Interviewer: A tyrosine in a loop marks this site on a TusA family sulfurtransferase from Candidatus Desantisbacteria. The target sequence is: MKVNATLDAVGLYCPVPVMLTTEKMKELKKGDTLEILTDDPDSLEDIPNWCKIADHRFLKIARENGIYRFYLQKESIDESN

The starting antibody Fv is: VH: QVQLQESGPGLVKPSETLSLTCTVSGFLDRGDLIHWVRQAPGKGLEWLGVIILDGEAFYNTPFTSRLTISVDTSKNQFSLKLSSVTAADTAVYYCARSEYDGTVHWGQGTLVTVSS VL: EIVLTQSPDFQSVTPKEKVTITCRASQSISSALHWYQQKPDQSPKLLIKHASTLESGIPSRFSGSGSGTDFTLTINSLEAEDAATYYCQQYKQFPLTFGQGTKLEIK

How should we read its variants?

Designer: Every structure and binding change here is a computed prediction, not a measurement. H: and L: mark the antibody's heavy and light chains, each numbered sequentially. Residues without a prefix, like that tyrosine, Tyr13, are the target's.

Interviewer: H:Tyr100 rests against Tyr13. What does H:Tyr100 to Trp do?

Designer: It is predicted to be neutral, so the starting design stays. Tryptophan lies against Tyr13 too, and its larger ring apparently adds little.

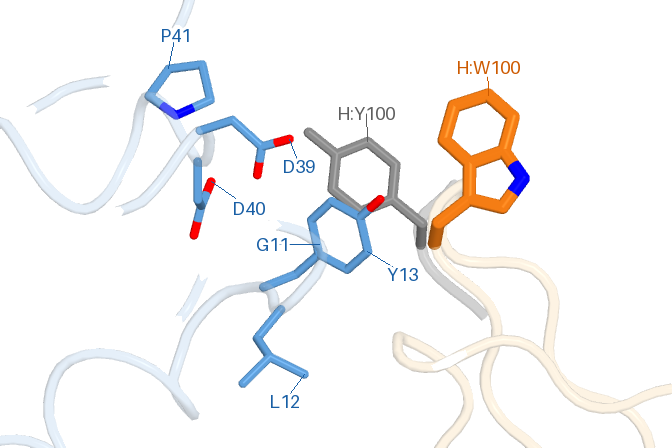
H:Tyr100 to Trp near Tyr13 and Asp39, with the old side chain gray, the new one orange and target residues blue. Each close-up shows one of several predicted models, with close polar atoms joined by dashes; the discussion ignores those that don't recur across predictions.

Interviewer: H:Gly31 grazes Gly11, Leu12 and Tyr13, while H:Ser98 hydrogen-bonds to Tyr13 through backbone and side chain. What about H:Gly31 to Lys with H:Ser98 to Trp?

Designer: Predicted affinity falls, and neither is kept. There is no reliable structure to explain it. Both add bulk beside the target loop, so crowding is plausible, but either could be responsible.

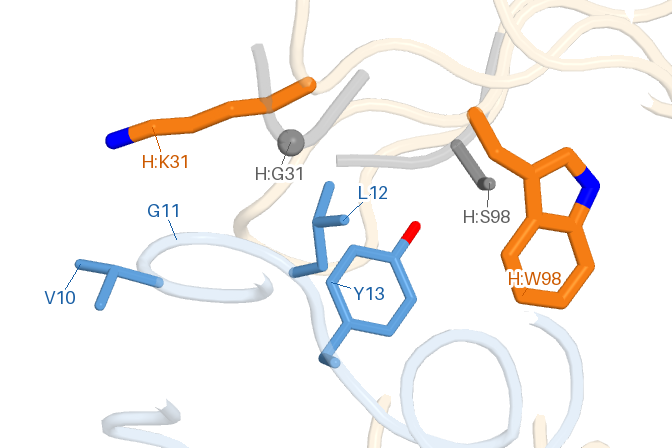
H:Gly31 to Lys and H:Ser98 to Trp beside Leu12 and Tyr13.

Interviewer: H:Arg30 forms a salt bridge with Asp8, hydrogen-bonds to the backbone of Asp8 and Val10, and touches Leu12. How does H:Arg30 to His fare?

Designer: It comes out behind in the prediction. Its placement is uncertain, but histidine, shorter and mostly uncharged, probably cannot reproduce arginine's polar contacts.

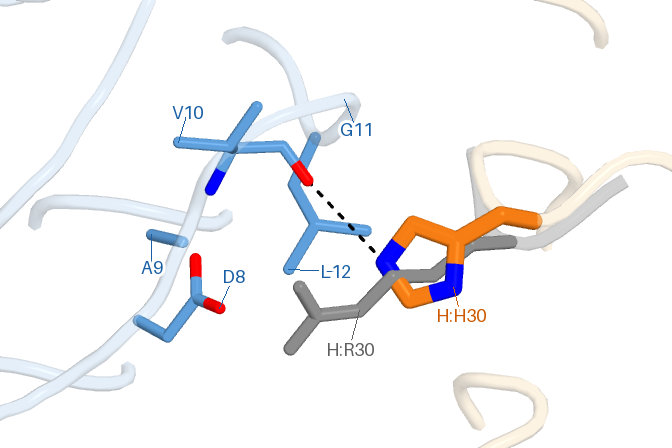
H:Arg30 to His near Asp8, Val10 and Leu12.

Interviewer: And H:Gly31 to Met alone, where glycine skims the loop?

Designer: That is predicted to impair binding. No dependable pose emerges, though I suspect there is little room for a side chain here.

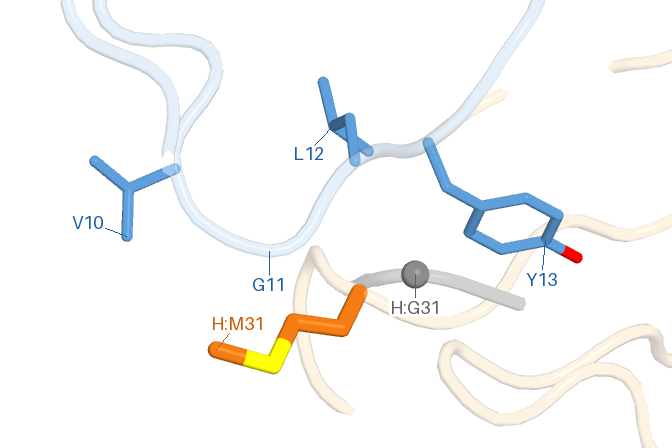
H:Gly31 to Met alongside Gly11, Leu12 and Tyr13.

Interviewer: H:Phe58 lies against Met19 and Leu20, and L:Phe94 against Pro15 and Met19. What happens with H:Phe58 to Thr plus L:Phe94 to Leu?

Designer: Predicted affinity falls sharply. The new contacts are unclear. Smaller side chains may cover this hydrophobic patch less well than the rings, though the two effects cannot be separated.

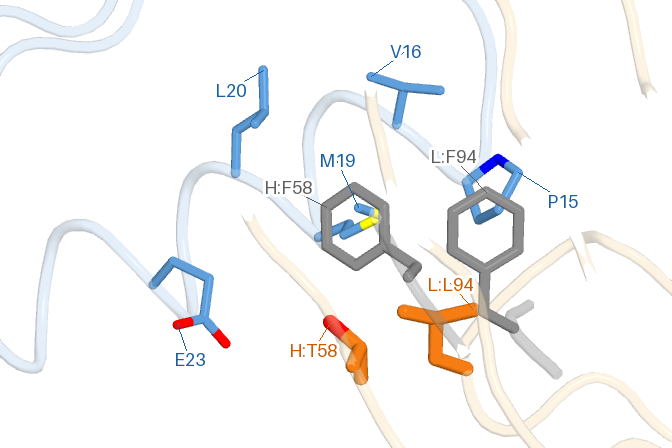
H:Phe58 to Thr and L:Phe94 to Leu around Pro15, Met19 and Leu20.

Interviewer: Take H:Tyr100 to Leu, at the Tyr13 contact, with L:Phe94 to Tyr, at Pro15 and Met19.

Designer: The pair is predicted to be deleterious. Without a trustworthy structure I can only suggest that leucine fits Tyr13 less well, or that the added hydroxyl sits poorly among nonpolar neighbours.

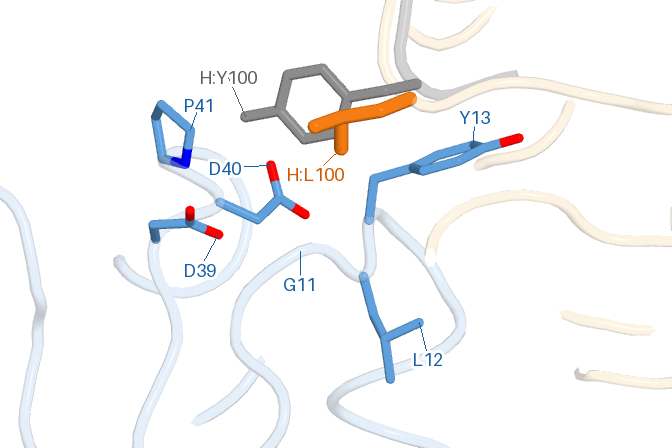
H:Tyr100 to Leu near Tyr13, Asp39 and Asp40.

Interviewer: H:Glu99 hydrogen-bonds to Tyr13 through its backbone. What about H:Glu99 to Leu together with H:Gly31 to Tyr, at the loop's edge?

Designer: This design comes out far behind in the prediction, with its geometry unresolved. Bulk at H:31 is again a suspect, but the leucine may contribute.

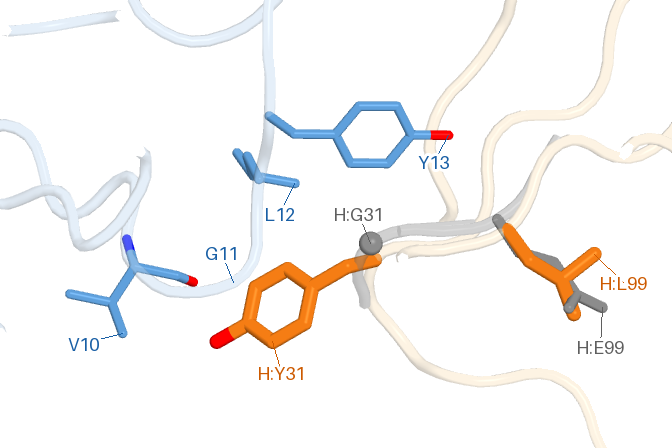
H:Gly31 to Tyr and H:Glu99 to Leu, laid onto the earlier design's pose, near Leu12 and Tyr13.

Interviewer: And H:Glu99 to Tyr by itself, at that same backbone contact?

Designer: Predicted affinity is about unchanged, so it is not carried forward. The bond to Tyr13 persists, presumably because it does not need the glutamate side chain. H:Ile52 gains contact with Leu12 and Val16, and L:Phe94 with Val16, without evident benefit.

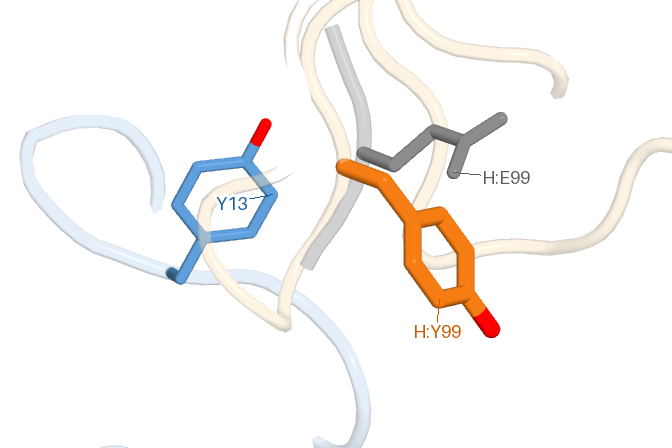
H:Glu99 to Tyr next to Tyr13.

Interviewer: What does H:Arg30 to Glu do, where arginine pairs with Asp8?

Designer: It is predicted to impair binding. The pose is doubtful, but glutamate would face a like charge and cannot donate arginine's hydrogen bonds. As with histidine, losing that network is the likely cost.

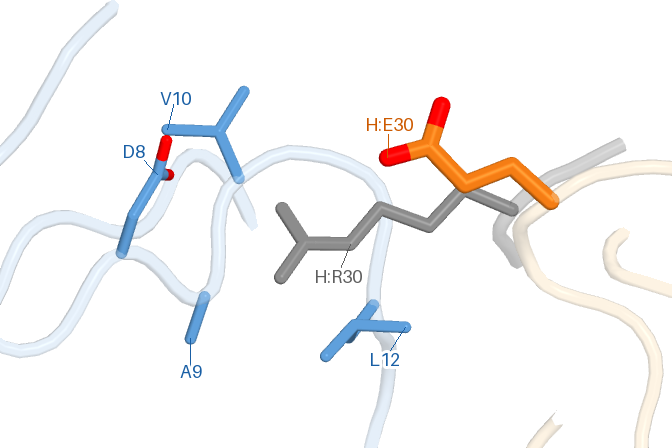
H:Arg30 to Glu near Asp8, Val10 and Leu12.

Interviewer: How about H:Gly31 to Pro, where glycine brushes Gly11 through Tyr13?

Designer: Predicted affinity drops, and no clear arrangement emerges. Proline adds bulk and restricts the backbone, so glycine's smallness, its flexibility or both may matter.

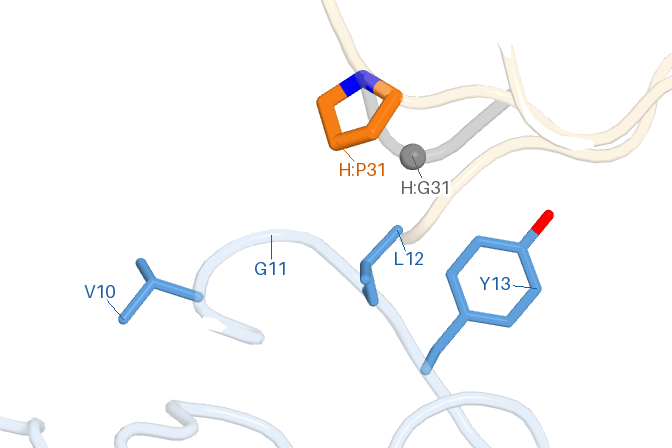
H:Gly31 to Pro beside Gly11, Leu12 and Tyr13.

Interviewer: L:Lys92 forms a salt bridge with Asp46. What follows from L:Lys92 to Gly with H:Phe58 to Ile, over Met19 and Leu20?

Designer: They are predicted to be strongly deleterious. The contacts cannot be assigned with confidence. Glycine cannot make the bridge and isoleucine lacks the broad ring, and either loss could matter.

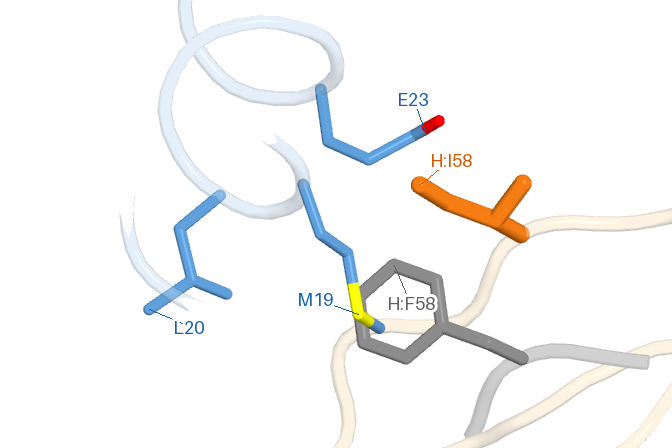
H:Phe58 to Ile near Met19, Leu20 and Glu23.

Interviewer: Consider H:Phe58 to Asn with L:Phe94 to His, replacing both rings that meet Met19.

Designer: Predicted affinity falls steeply, and the start remains the best design so far. The structure is uncertain, but polar side chains probably make poor partners for Pro15, Met19 and Leu20.

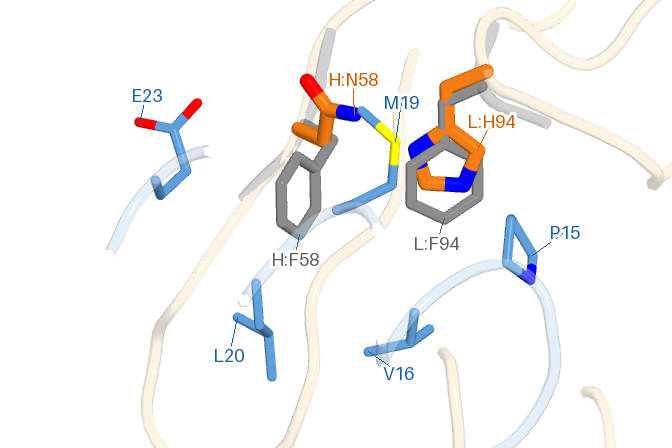
H:Phe58 to Asn and L:Phe94 to His, laid onto the earlier design's pose, near Pro15, Met19 and Leu20.

Interviewer: What about H:Tyr100 to Lys, where the ring leans on Tyr13?

Designer: It is predicted to improve binding and is carried forward. Lysine still lies against Tyr13. Elsewhere, H:Gly31 gains a backbone hydrogen bond to Tyr13, and H:Ile52 and L:Phe94 reach Val16. Lysine's hydrocarbon stem may preserve the packing while its charge, which tryptophan and leucine lack, suits nearby Asp39 and Asp40. This model shows no salt bridge there, however.

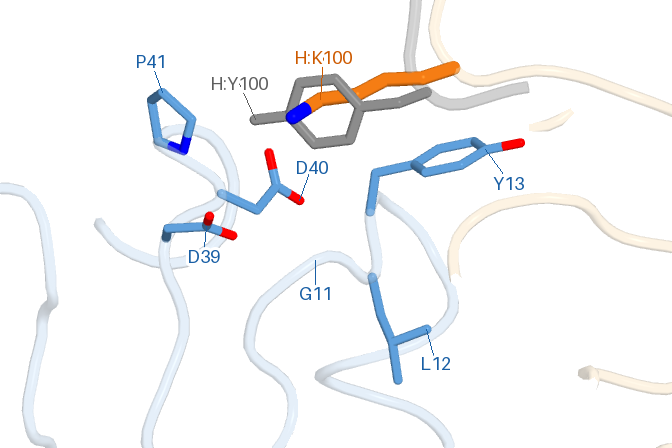
H:Tyr100 to Lys near Tyr13, Asp39 and Asp40.

Interviewer: In that design, H:Ile52 touches Val16 and Leu20, and H:Asp32 has no lasting target contact. How do H:Asp32 to Asn and H:Ile52 to Leu fare?

Designer: They come out ahead in the prediction, and both are kept. Leucine touches the same residues, and asparagine still has no steady partner. L:Tyr91 now meets Cys14, and H:Glu56 is no longer close to the like-charged Glu23, although H:Glu99 loses its bond to Tyr13. A better hydrophobic fit or less negative charge near an acidic site could help, but neither replacement can take the credit alone.

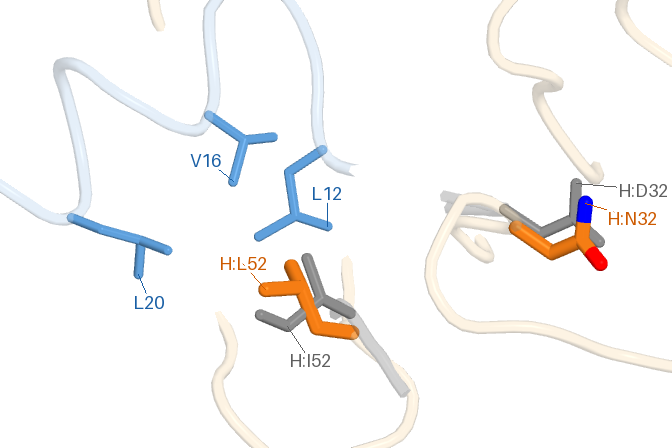
H:Ile52 to Leu and H:Asp32 to Asn with Leu12, Val16 and Leu20.

Interviewer: L:Ala32 makes no consistent contact with the target. What does L:Ala32 to Arg do?

Designer: Predicted affinity rises, making this the best design so far. Arginine lies against Cys14 and Asp42 and forms salt bridges with Asp42, Glu45 and Asp46. L:Lys92 gives up its bridge to Asp46, while H:Glu99 regains its bond to Tyr13. A long, positive side chain seems to engage an acidic cluster that alanine cannot reach.

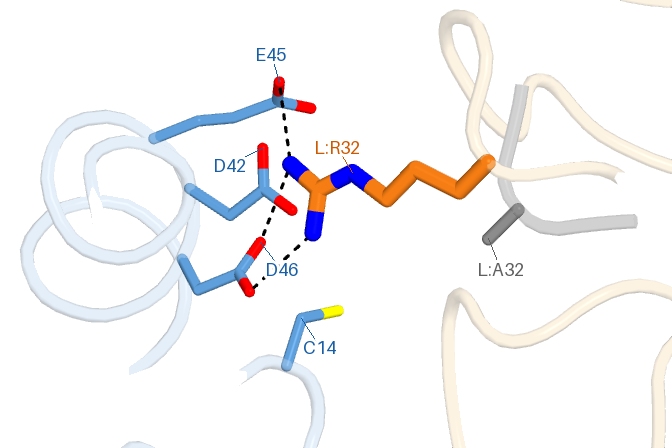
L:Ala32 to Arg with Cys14, Asp42, Glu45 and Asp46.

Interviewer: And L:Arg32 to Tyr, at those contacts with Cys14 and the acidic cluster?

Designer: That is predicted to impair binding greatly, so arginine stays. Tyrosine still touches Cys14 and Asp42 and hydrogen-bonds to Asp42, but arginine's salt bridges are gone, even though L:Lys92 returns to Asp46. H:Leu33 shifts from Tyr13 to Val16, H:Leu52 leaves Val16, and H:Ser98 loses its side-chain bond to Tyr13. Charge at L:32 appears to matter more than filling the space.

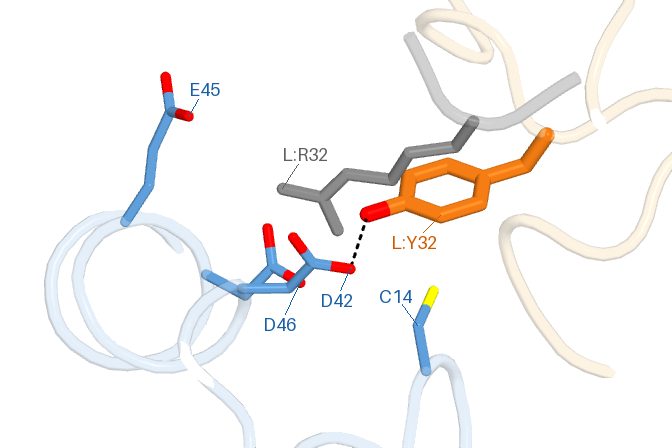
L:Arg32 to Tyr with Cys14, Asp42, Glu45 and Asp46.

Interviewer: H:Gly31 now bonds to Tyr13 through its backbone, and L:Gln93 only brushes Pro15. What about H:Gly31 to Phe with L:Gln93 to Val?

Designer: The prediction puts it behind the best design so far. Valine remains marginal at Pro15. Phenylalanine keeps the backbone bond and settles against Gly11 and Leu12, and H:Leu33 gains Val16, but H:Arg30 loses its salt bridge to Asp8 and its hydrogen bonds to Asp8 and Val10. The ring may displace its neighbour, which would fit the other H:31 replacements, though valine's share is unknown.

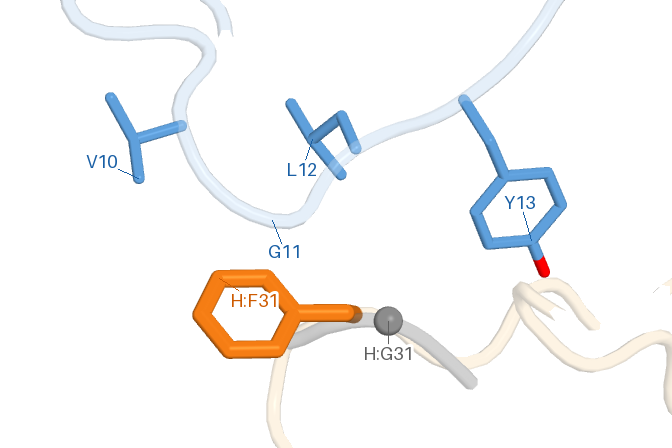
H:Gly31 to Phe beside Val10, Gly11, Leu12 and Tyr13.

Interviewer: Which design is best overall?

Designer: The one combining H:Tyr100 to Lys, H:Asp32 to Asn, H:Ile52 to Leu and L:Ala32 to Arg. It comes out far ahead of the start in the prediction, with a confidently modelled interface. Its sequence is: VH: QVQLQESGPGLVKPSETLSLTCTVSGFLDRGNLIHWVRQAPGKGLEWLGVILLDGEAFYNTPFTSRLTISVDTSKNQFSLKLSSVTAADTAVYYCARSEKDGTVHWGQGTLVTVSS VL: EIVLTQSPDFQSVTPKEKVTITCRASQSISSRLHWYQQKPDQSPKLLIKHASTLESGIPSRFSGSGSGTDFTLTINSLEAEDAATYYCQQYKQFPLTFGQGTKLEIK

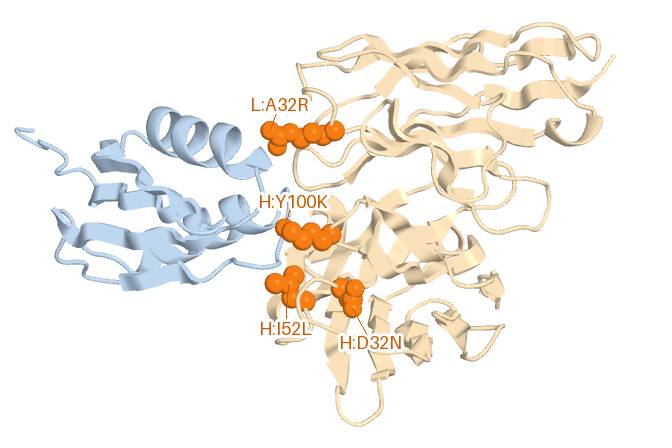
The whole final complex, with the target pale blue, the binder pale orange and side chains that differ from the start as orange spheres.

Interviewer: So what does this target want from a binder?

Designer: The predictions favor long, positive side chains facing its acidic residues: H:Arg30 at Asp8, L:Arg32 at Asp42, Glu45 and Asp46, and H:Lys100, which in the final model bridges to Asp39 and hydrogen-bonds to the Leu12 backbone.

They favor surrounding Tyr13 with backbone hydrogen bonds from H:Gly31, H:Ser98 and H:Glu99, the small serine hydroxyl, and packing from H:Leu33 and H:Lys100. The nonpolar surface takes hydrophobic partners: H:Leu52 at Leu12 and Val16, L:Tyr91 at Cys14, and the rings of H:Phe58 and L:Phe94 around Met19.

They argue against giving up either arginine or adding a side chain at H:31. They also disfavor smaller or more polar substitutes for the two phenylalanines, though that evidence comes only from paired replacements.